Designing a minibinder against a Bacillota BFN domain-containing protein

Target sequence: METKLKKLVLEGFYHEAENVMLTIPLNAQRDIIMNLAYDTESIAIYGFLRYMLEKNKTKYLLEMTIDVMINPLCFVEGAYEVALFHTRELLKIDFSVETMEKVIFFHDIPEKLVEEKEAEAVAREIIKIEPDNCVANRILKNKK

Starting binder: MSEFVEALLASGEEKRKVLKAIKKKVWERIKEEGGKLTSAELIFIARQISYEVLKDFILENYPDIEDEDELEEEIEELGEVFKFEIEFLIEERR

Structure prediction before any mutation:
């Protein structure tokens, strides 16, 4: 299964690769994609994810895409910027504490792709929903 | 922040190579033992892996460093820089 998927993705047969993915439960799909990205270290994994996103932009596909760019493909120049772009897409369809915490992660990294002012604004939105949230409280207290 | 840490952060390519090495080794360990370990245990293991990778990287770039206190300080500074990126890897697996 994973060997077939790897070959299809690396060769650009995305429709066939998607058909294989659709036979796999969603909770296993993320691990399979992560394994494939770590094993191949290939930007083709992102290409496959984009193919699927263009057809059906779901929360789960966006989360997998963000994870792939931050972790197994983090060595690619611009990977974190791509991950932030998709995190903002995710926020538009899933306005949740979890997704807002993902935005704050891009402030926590040394690149500071999300500036302090935006991180503080996001943290205040989190507090409205979850007053005891550790991530948001850390952001708002670190500047006192 | 040491001159070495600042140079590493300014060189996005080198920073990304180091992170790649850490994250790949952590992921391999997660595959082997992740279902048997708590998040806290996985974070501890990830920190140990980070320490070894950072140590090797520093020694590769500064092979003449002989002061163990200086080496430990550089490892600790880089560890703090990458702290959230390593924790993110563990948390997103969950």
């Amino acid at each position: 299964m994973e060997t077939k998927l790897k070959k299809l993705v690396l060769e650009g047969f995305y429709h066939e690769a998607e058909n294989v993915m659709l036979t796999i439960p969603l909770n296993a799909q993320r691990d399979i994609i992560m394994n494939l990205a770590y094993d191949t270290e290939s930007i083709a994994i992102y290409g496959f994810l984009r193919y699927m996103l263009e057809k059906n932009k779901t929360k789960y596909l966006l989360e997998m895409t963000i994870d792939v760019m931050i972790n197994p493909l983090c060595f690619v120049e611009g990977a974190y910027e791509v991950a932030l772009f998709h995190t903002r897409e995710l926020l538009k369809i899933d306005f949740s504490v979890e997704t807002m915490e993902k935005v704050i992660f891009f402030h926590d990294i040394p690149e500071k792709l999300v500036e302090e002012k935006e991180a503080e604004a996001v943290a205040r939105e989190i507090i409205k929903i979850e007053p005891d949230n550790c991530v948001a409280n850390r952001i708002l207290k670190n500047k006192k | 922040m040491s001159e070495f840490v600042e140079a590493l952060l300014a060189s996005g390519e080198e920073k990304r190579k180091v992170l790649k090495a850490i994250k790949k080794k952590v992921w391999e360990r997660i595959k082997e033992e992740g279902g048997k370990l708590t998040s806290a245990e996985l974070i501890f293991i990830a920190r140990q892996i980070s320490y070894e990778v950072l140590k090797d990287f520093i020694l590769e770039n500064y092979p003449d460093i002989e002061d163990e206190d200086e080496l430990e300080e550089e490892i600790e500074e880089l560890g703090e820089v990458f702290k959230f990126e390593i924790e993110f890897l563990i948390e997103e697996r969950r």

The 94-residue binder met the target mainly through helices 2 and 4. Helix 2 lay along target M34, N35, Y38, E41 and the loop around F75, while helix 4 faced target I70, Y80, K102 and F105. All structures and effects here came from comparing computer predictions, with nothing measured. Each mutant was built on and compared with the best design so far, called the reference. Swapped residues are always the binder's.

1. K15Q, R16Q, E92D. K15 had formed a salt bridge with target E111, R16 a hydrogen bond to the target F75 backbone, and E92 a salt bridge with target K102. The mutant ranked far lower. Both glutamines lost those polar links, while D92 kept its bridge but neared target E98. Removing positive charge beside an acidic patch probably hurt.

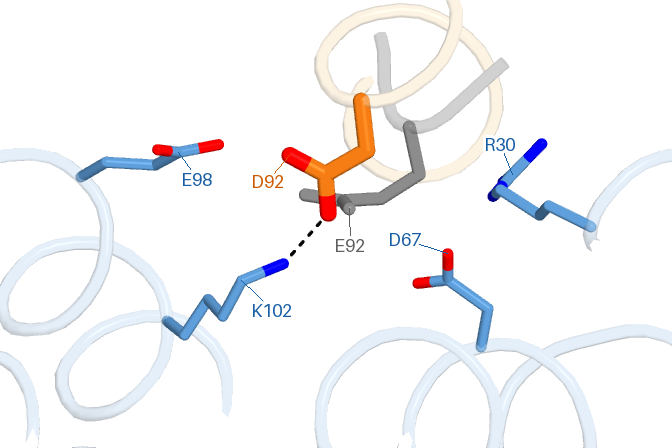
E92D near target R30, D67, E98 and K102, with the old side chain gray, the new one orange and target residues blue. The close-ups each come from a single predicted structure, whose polar contacts are dashed; only those that persist from model to model count as bonds in the text.

2. K15G, R16H, K23S. Besides the K15 and R16 contacts above, this changed a lysine that hydrogen-bonded to target Y80 and the I70 backbone. It underperformed badly in silico. No reliable binding arrangement emerged, perhaps because three long, basic side chains went at once.

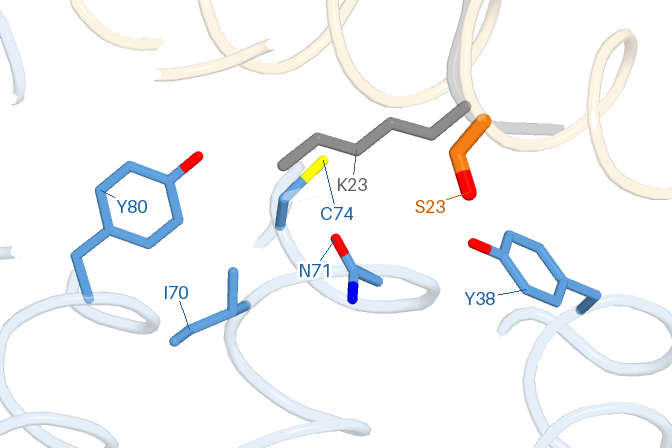
K23S overlaid on the earlier design's pose, near target I70, N71, C74 and Y80.

3. L9M, L19Y, L89Y. L9 had rested on target P110, L19 had grazed target C74 and Y80, and L89 had leaned on target N71. The swaps were predicted to impair binding. Y89 added a hydrogen bond to target Y38, but M9 loosened and binder R16 traded its backbone bond for a salt bridge. No clear cause stood out.

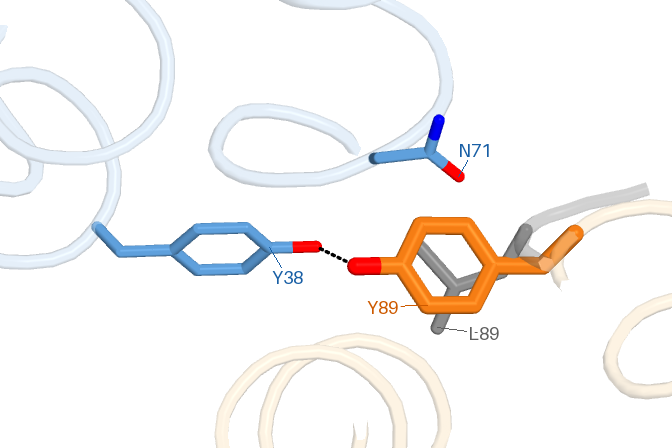
L89Y beside target Y38 and N71.

4. V81S, E85D, F88M. V81 had touched target P110, E85 target Y80, F105 and I109, and F88 target I70 and F105. This mutant ranked lower. D85 kept the hydrogen bond to Y80 but lost I109, M88 lost I70, and S81 scarcely reached P110. Thinner coverage of this nonpolar surface was the likely cost.

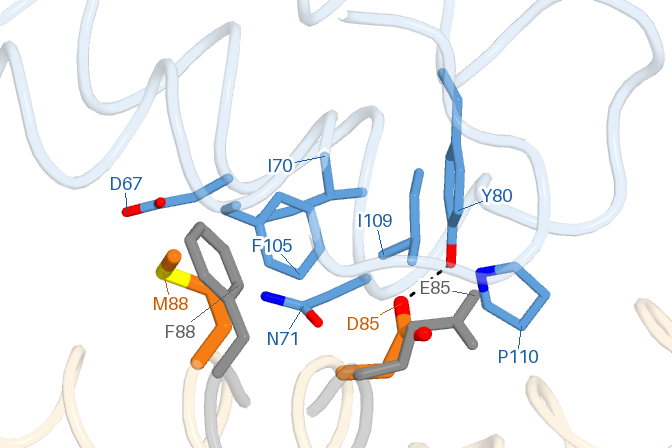
E85D and F88M with target I70, Y80, F105 and I109.

5. K20R, F84Y, L89F. K20 had paired with target E41 and lain against target F75, F84 had touched target D108 and R138, and L89 target N71. The mutant outperformed the start in silico and became the reference. R20 kept the salt bridge and added hydrogen bonds to the backbone of target A37, Y38 and P72, which suits arginine's broad, donor-rich tip. Y84 settled against target F105, D108 and I109, and F89 stayed on N71. Binder R16 now bonded to target E111 and the C74 backbone. Any of the three swaps could have contributed.

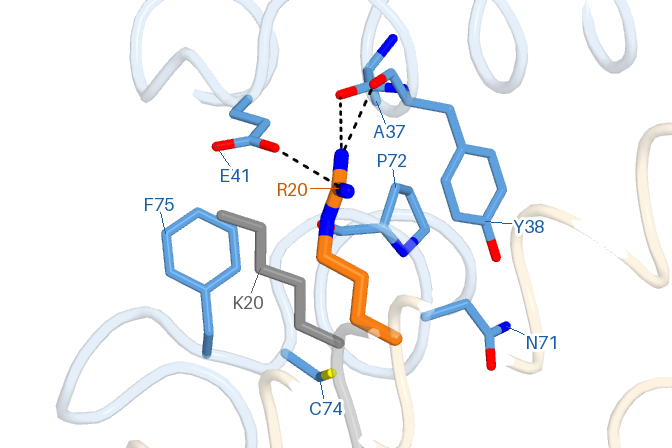
K20R among target A37, Y38, E41, P72 and F75.

6. E13M, R16M, R20L. E13 had only brushed target F75, whereas both arginines had made backbone hydrogen bonds and salt bridges, to target E111 and E41 respectively. The complex was predicted to be greatly destabilized. M16 and L20 still lay against F75 but could make neither kind of bond, suggesting that nonpolar contact alone was insufficient here.

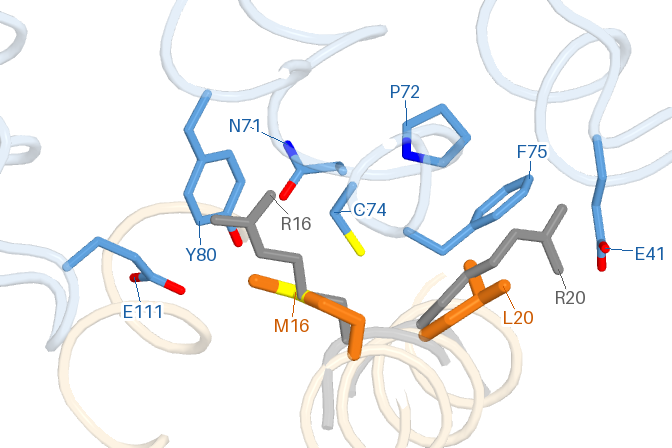
R20L and R16M with target E41, P72, C74, F75 and E111.

7. L19E, R20M, F89N. L19 had skimmed target Y80, R20 had bridged to target E41 and nearby backbone, and F89 had rested on target N71. The result ranked below the reference. E19 hydrogen-bonded to Y80 as binder E85 let go of it, and N89 bonded to N71. These gains apparently could not offset the polar links missing from M20.

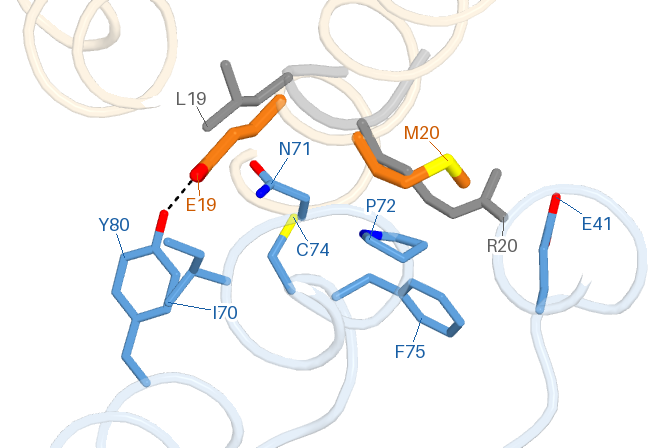
R20M and L19E near target E41, P72, C74, F75 and Y80.

8. E13M, E85Q, E92A. E13 had sat at the edge of target F75, E85 had hydrogen-bonded to target Y80, and E92 had paired with target K102. Predicted binding was severely impaired. M13 gained contact with F75, but Q85 lost Y80 and target F105, and A92 lost the salt bridge. Those losses probably outweighed any relief from removing a negative charge near target E111.

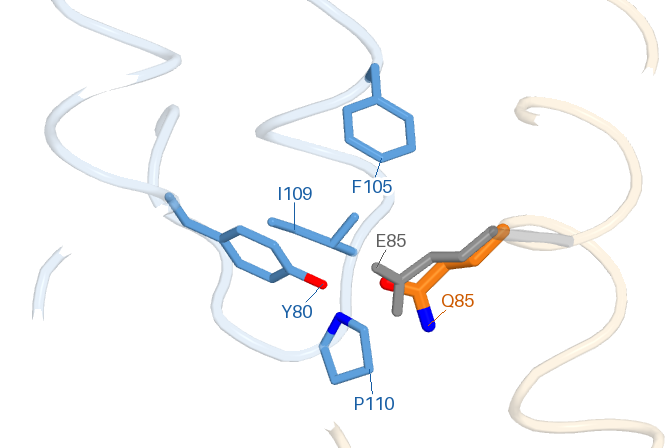
E85Q beside target Y80, F105 and I109.

9. K23Y, K24R, K31Q. K23 had hydrogen-bonded to target N71 and the I70 backbone, K24 had lain on target Y38, and K31 had bonded to target N35. The mutant ranked far lower, with no trustworthy placement on the target. A rigid ring may have fitted poorly where K23 had reached in, though the cause remained uncertain.

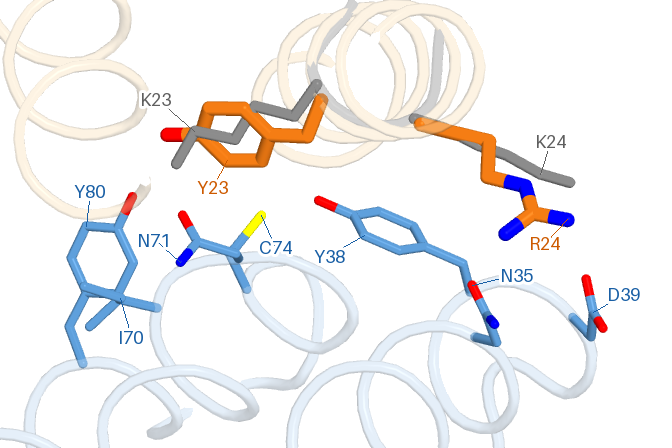
K23Y and K24R overlaid on the earlier design's pose, near target Y38, I70, N71 and Y80.

10. K24Y, F89H, E92W. The old residues had met target Y38, N71 and K102, respectively. This set underperformed by a wide margin in silico. Y24 stayed on Y38, H89 hydrogen-bonded to N71, and W92 spread over target I66, D67 and K102. However, the K102 salt bridge vanished, as did one between binder R93 and D67, so bulk seemed a poor substitute for charge pairing.

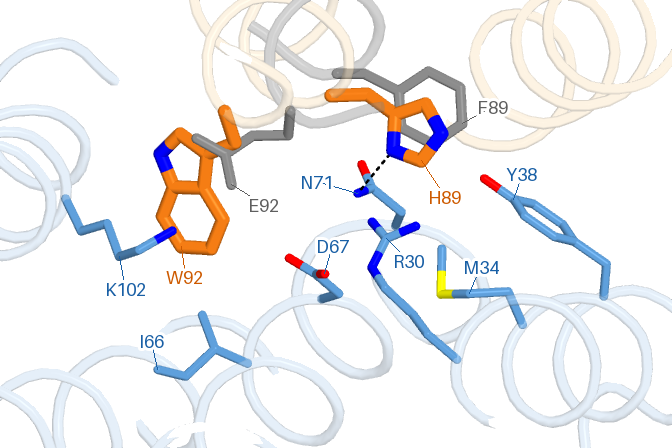
F89H and E92W with target I66, D67, N71 and K102.

11. K15L, R20A, Y84E. K15 had paired with target E111, R20 with target E41 and nearby backbone, and Y84 had covered target F105, D108 and I109. The swaps were predicted to destabilize the complex sharply. All three positions lost nearly all contact. A20 was presumably too short, and E84 put an acid beside acidic D108.

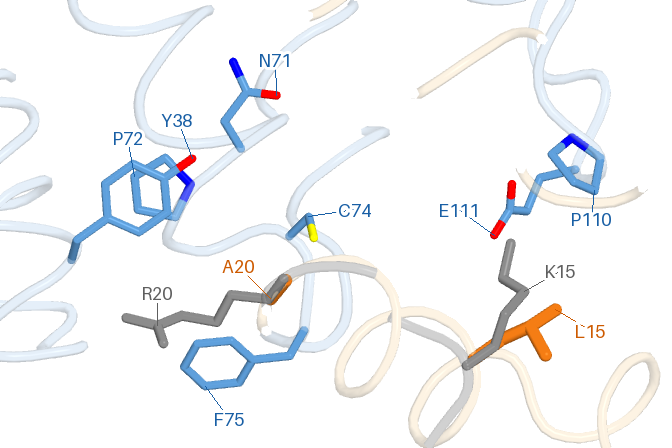
R20A and K15L with target Y38, P72, F75 and E111.

12. K31Q, V81T, F88Y. K31 had hydrogen-bonded to target N35, V81 had grazed target P110, and F88 had sat on target F105. These were predicted to improve binding, and the mutant became the reference. Y88 kept F105, while Q31 and T81 touched the target only lightly, so the contacts did not explain the gain. K31Q's presence here pointed to the other two swaps as the trouble in mutant 9.

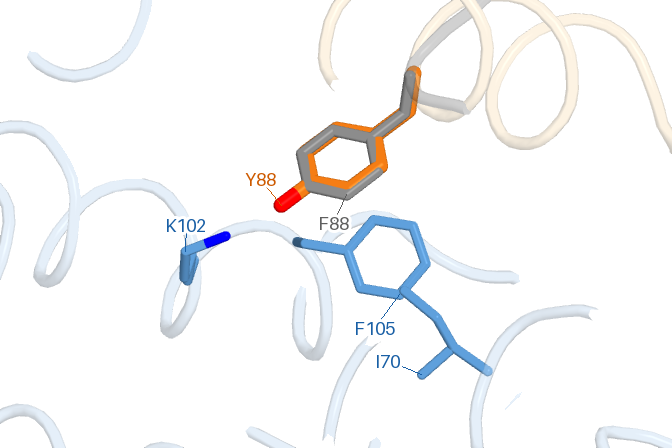
F88Y near target I70, K102 and F105.

13. R16K, Y62K, E85D. R16 had bonded to target E111 and the C74 backbone, Y62 had made no lasting target contact, and E85 had touched target Y80, F105 and I109. The mutant ranked far lower. K16 lost both bonds, and D85 and binder Y84 both slipped off I109. Shorter reach probably mattered, although Y62K might also have disturbed the binder's own loop.

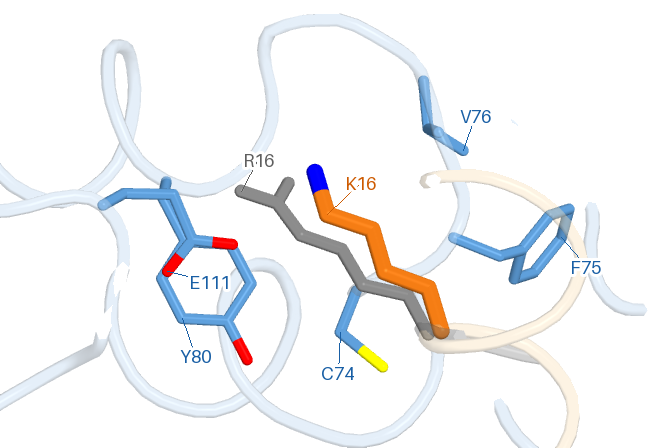
R16K with target C74, F75, Y80 and E111.

14. R16K, E85D, Y88F. The same two swaps came with a change to the ring resting on target F105. This underperformed in silico. K16 held target E111 but missed the backbone bond, and F88 added target I70 and K102. Binder Y84 lost F105, target I109 and a hydrogen bond to target D108, which may have cancelled that gain.

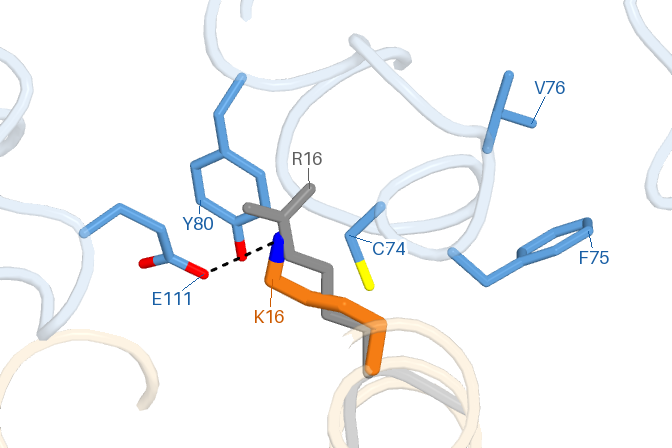
R16K beside target C74, F75, Y80 and E111.

15. S11M, R16K, E85D. The pair was now joined by a swap at S11, a loop residue with no stable target contact. Binding was predicted to weaken. M11 stayed clear of the target, K16 lost target C74, D85 lost target I109, and binder K15 gave up its salt bridge. Preserving charge evidently did not preserve the fit.

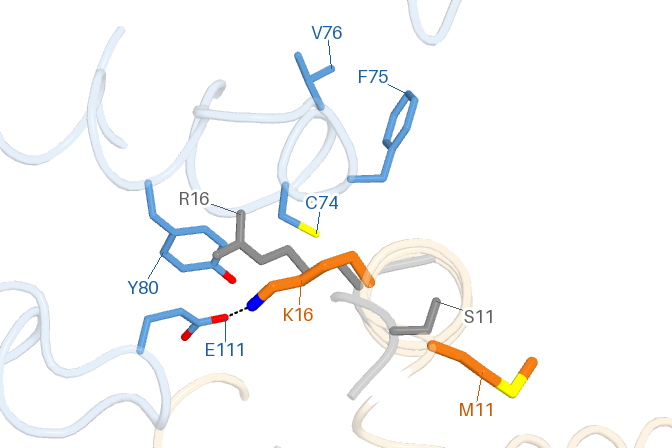
R16K and S11M, with target C74, F75, Y80 and E111.

16. K36L, E74Y, E85D. Binder K36 and E74 had not engaged the target, while E85 had held target Y80, F105 and I109. The mutant ranked lower. L36 and Y74 remained out of contact and D85 kept its partners, but neighboring binder Y84 lost target F105, D108 and I109. The shorter acid may have shifted helix 4, though effects of the other swaps could not be excluded.

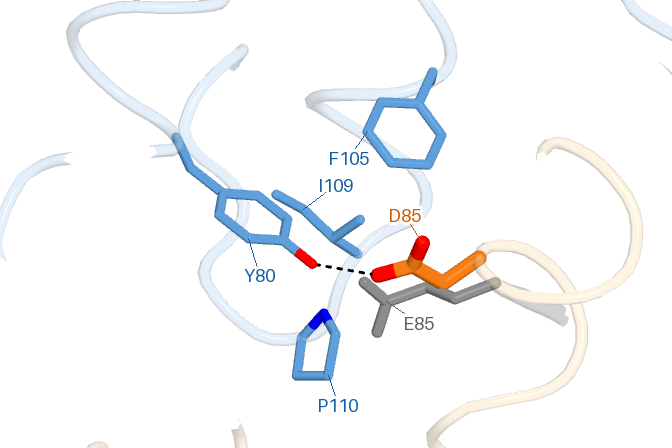
E85D with target Y80, F105 and I109.

The best design was mutant 12, carrying K20R, K31Q, V81T, F84Y, F88Y and L89F. It ranked far above the start, with a confidently predicted interface.

Final binder: MSEFVEALLASGEEKRKVLRAIKKKVWERIQEEGGKLTSAELIFIARQISYEVLKDFILENYPDIEDEDELEEEIEELGETFKYEIEYFIEERR

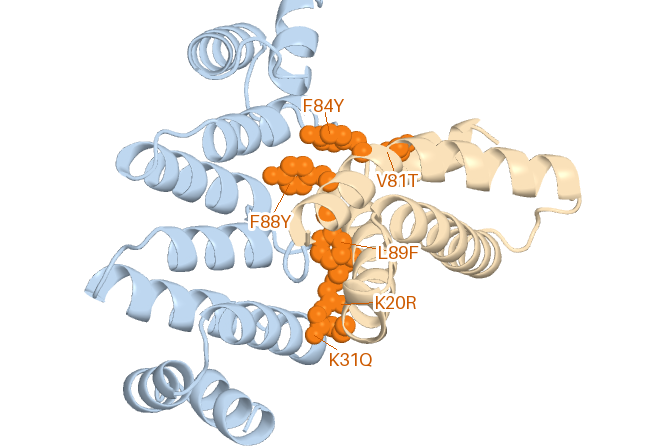
The final complex, with the target pale blue, the binder pale orange and side chains changed from the start as orange spheres.

Since swaps always came in groups, position-level preferences were inferences. On helix 2, the predictions favored long, basic side chains: arginines at 16 and 20, reaching target E111, E41 and exposed backbone, K15 for E111, and K23 for target I70 and N71. Binder W27 covered target M34, N35 and Y38 but was never varied. On helix 4, they favored tyrosines at 84 and 88 around target F105, phenylalanine at 89 on target N71, and glutamates at 85 and 92 for target Y80 and K102.

The predictions argued against neutral replacements for those charged residues, lysine at 16, aspartate at 85 or 92, and an acid at 84. Extra nonpolar contact never made up for lost salt bridges and backbone hydrogen bonds in these models.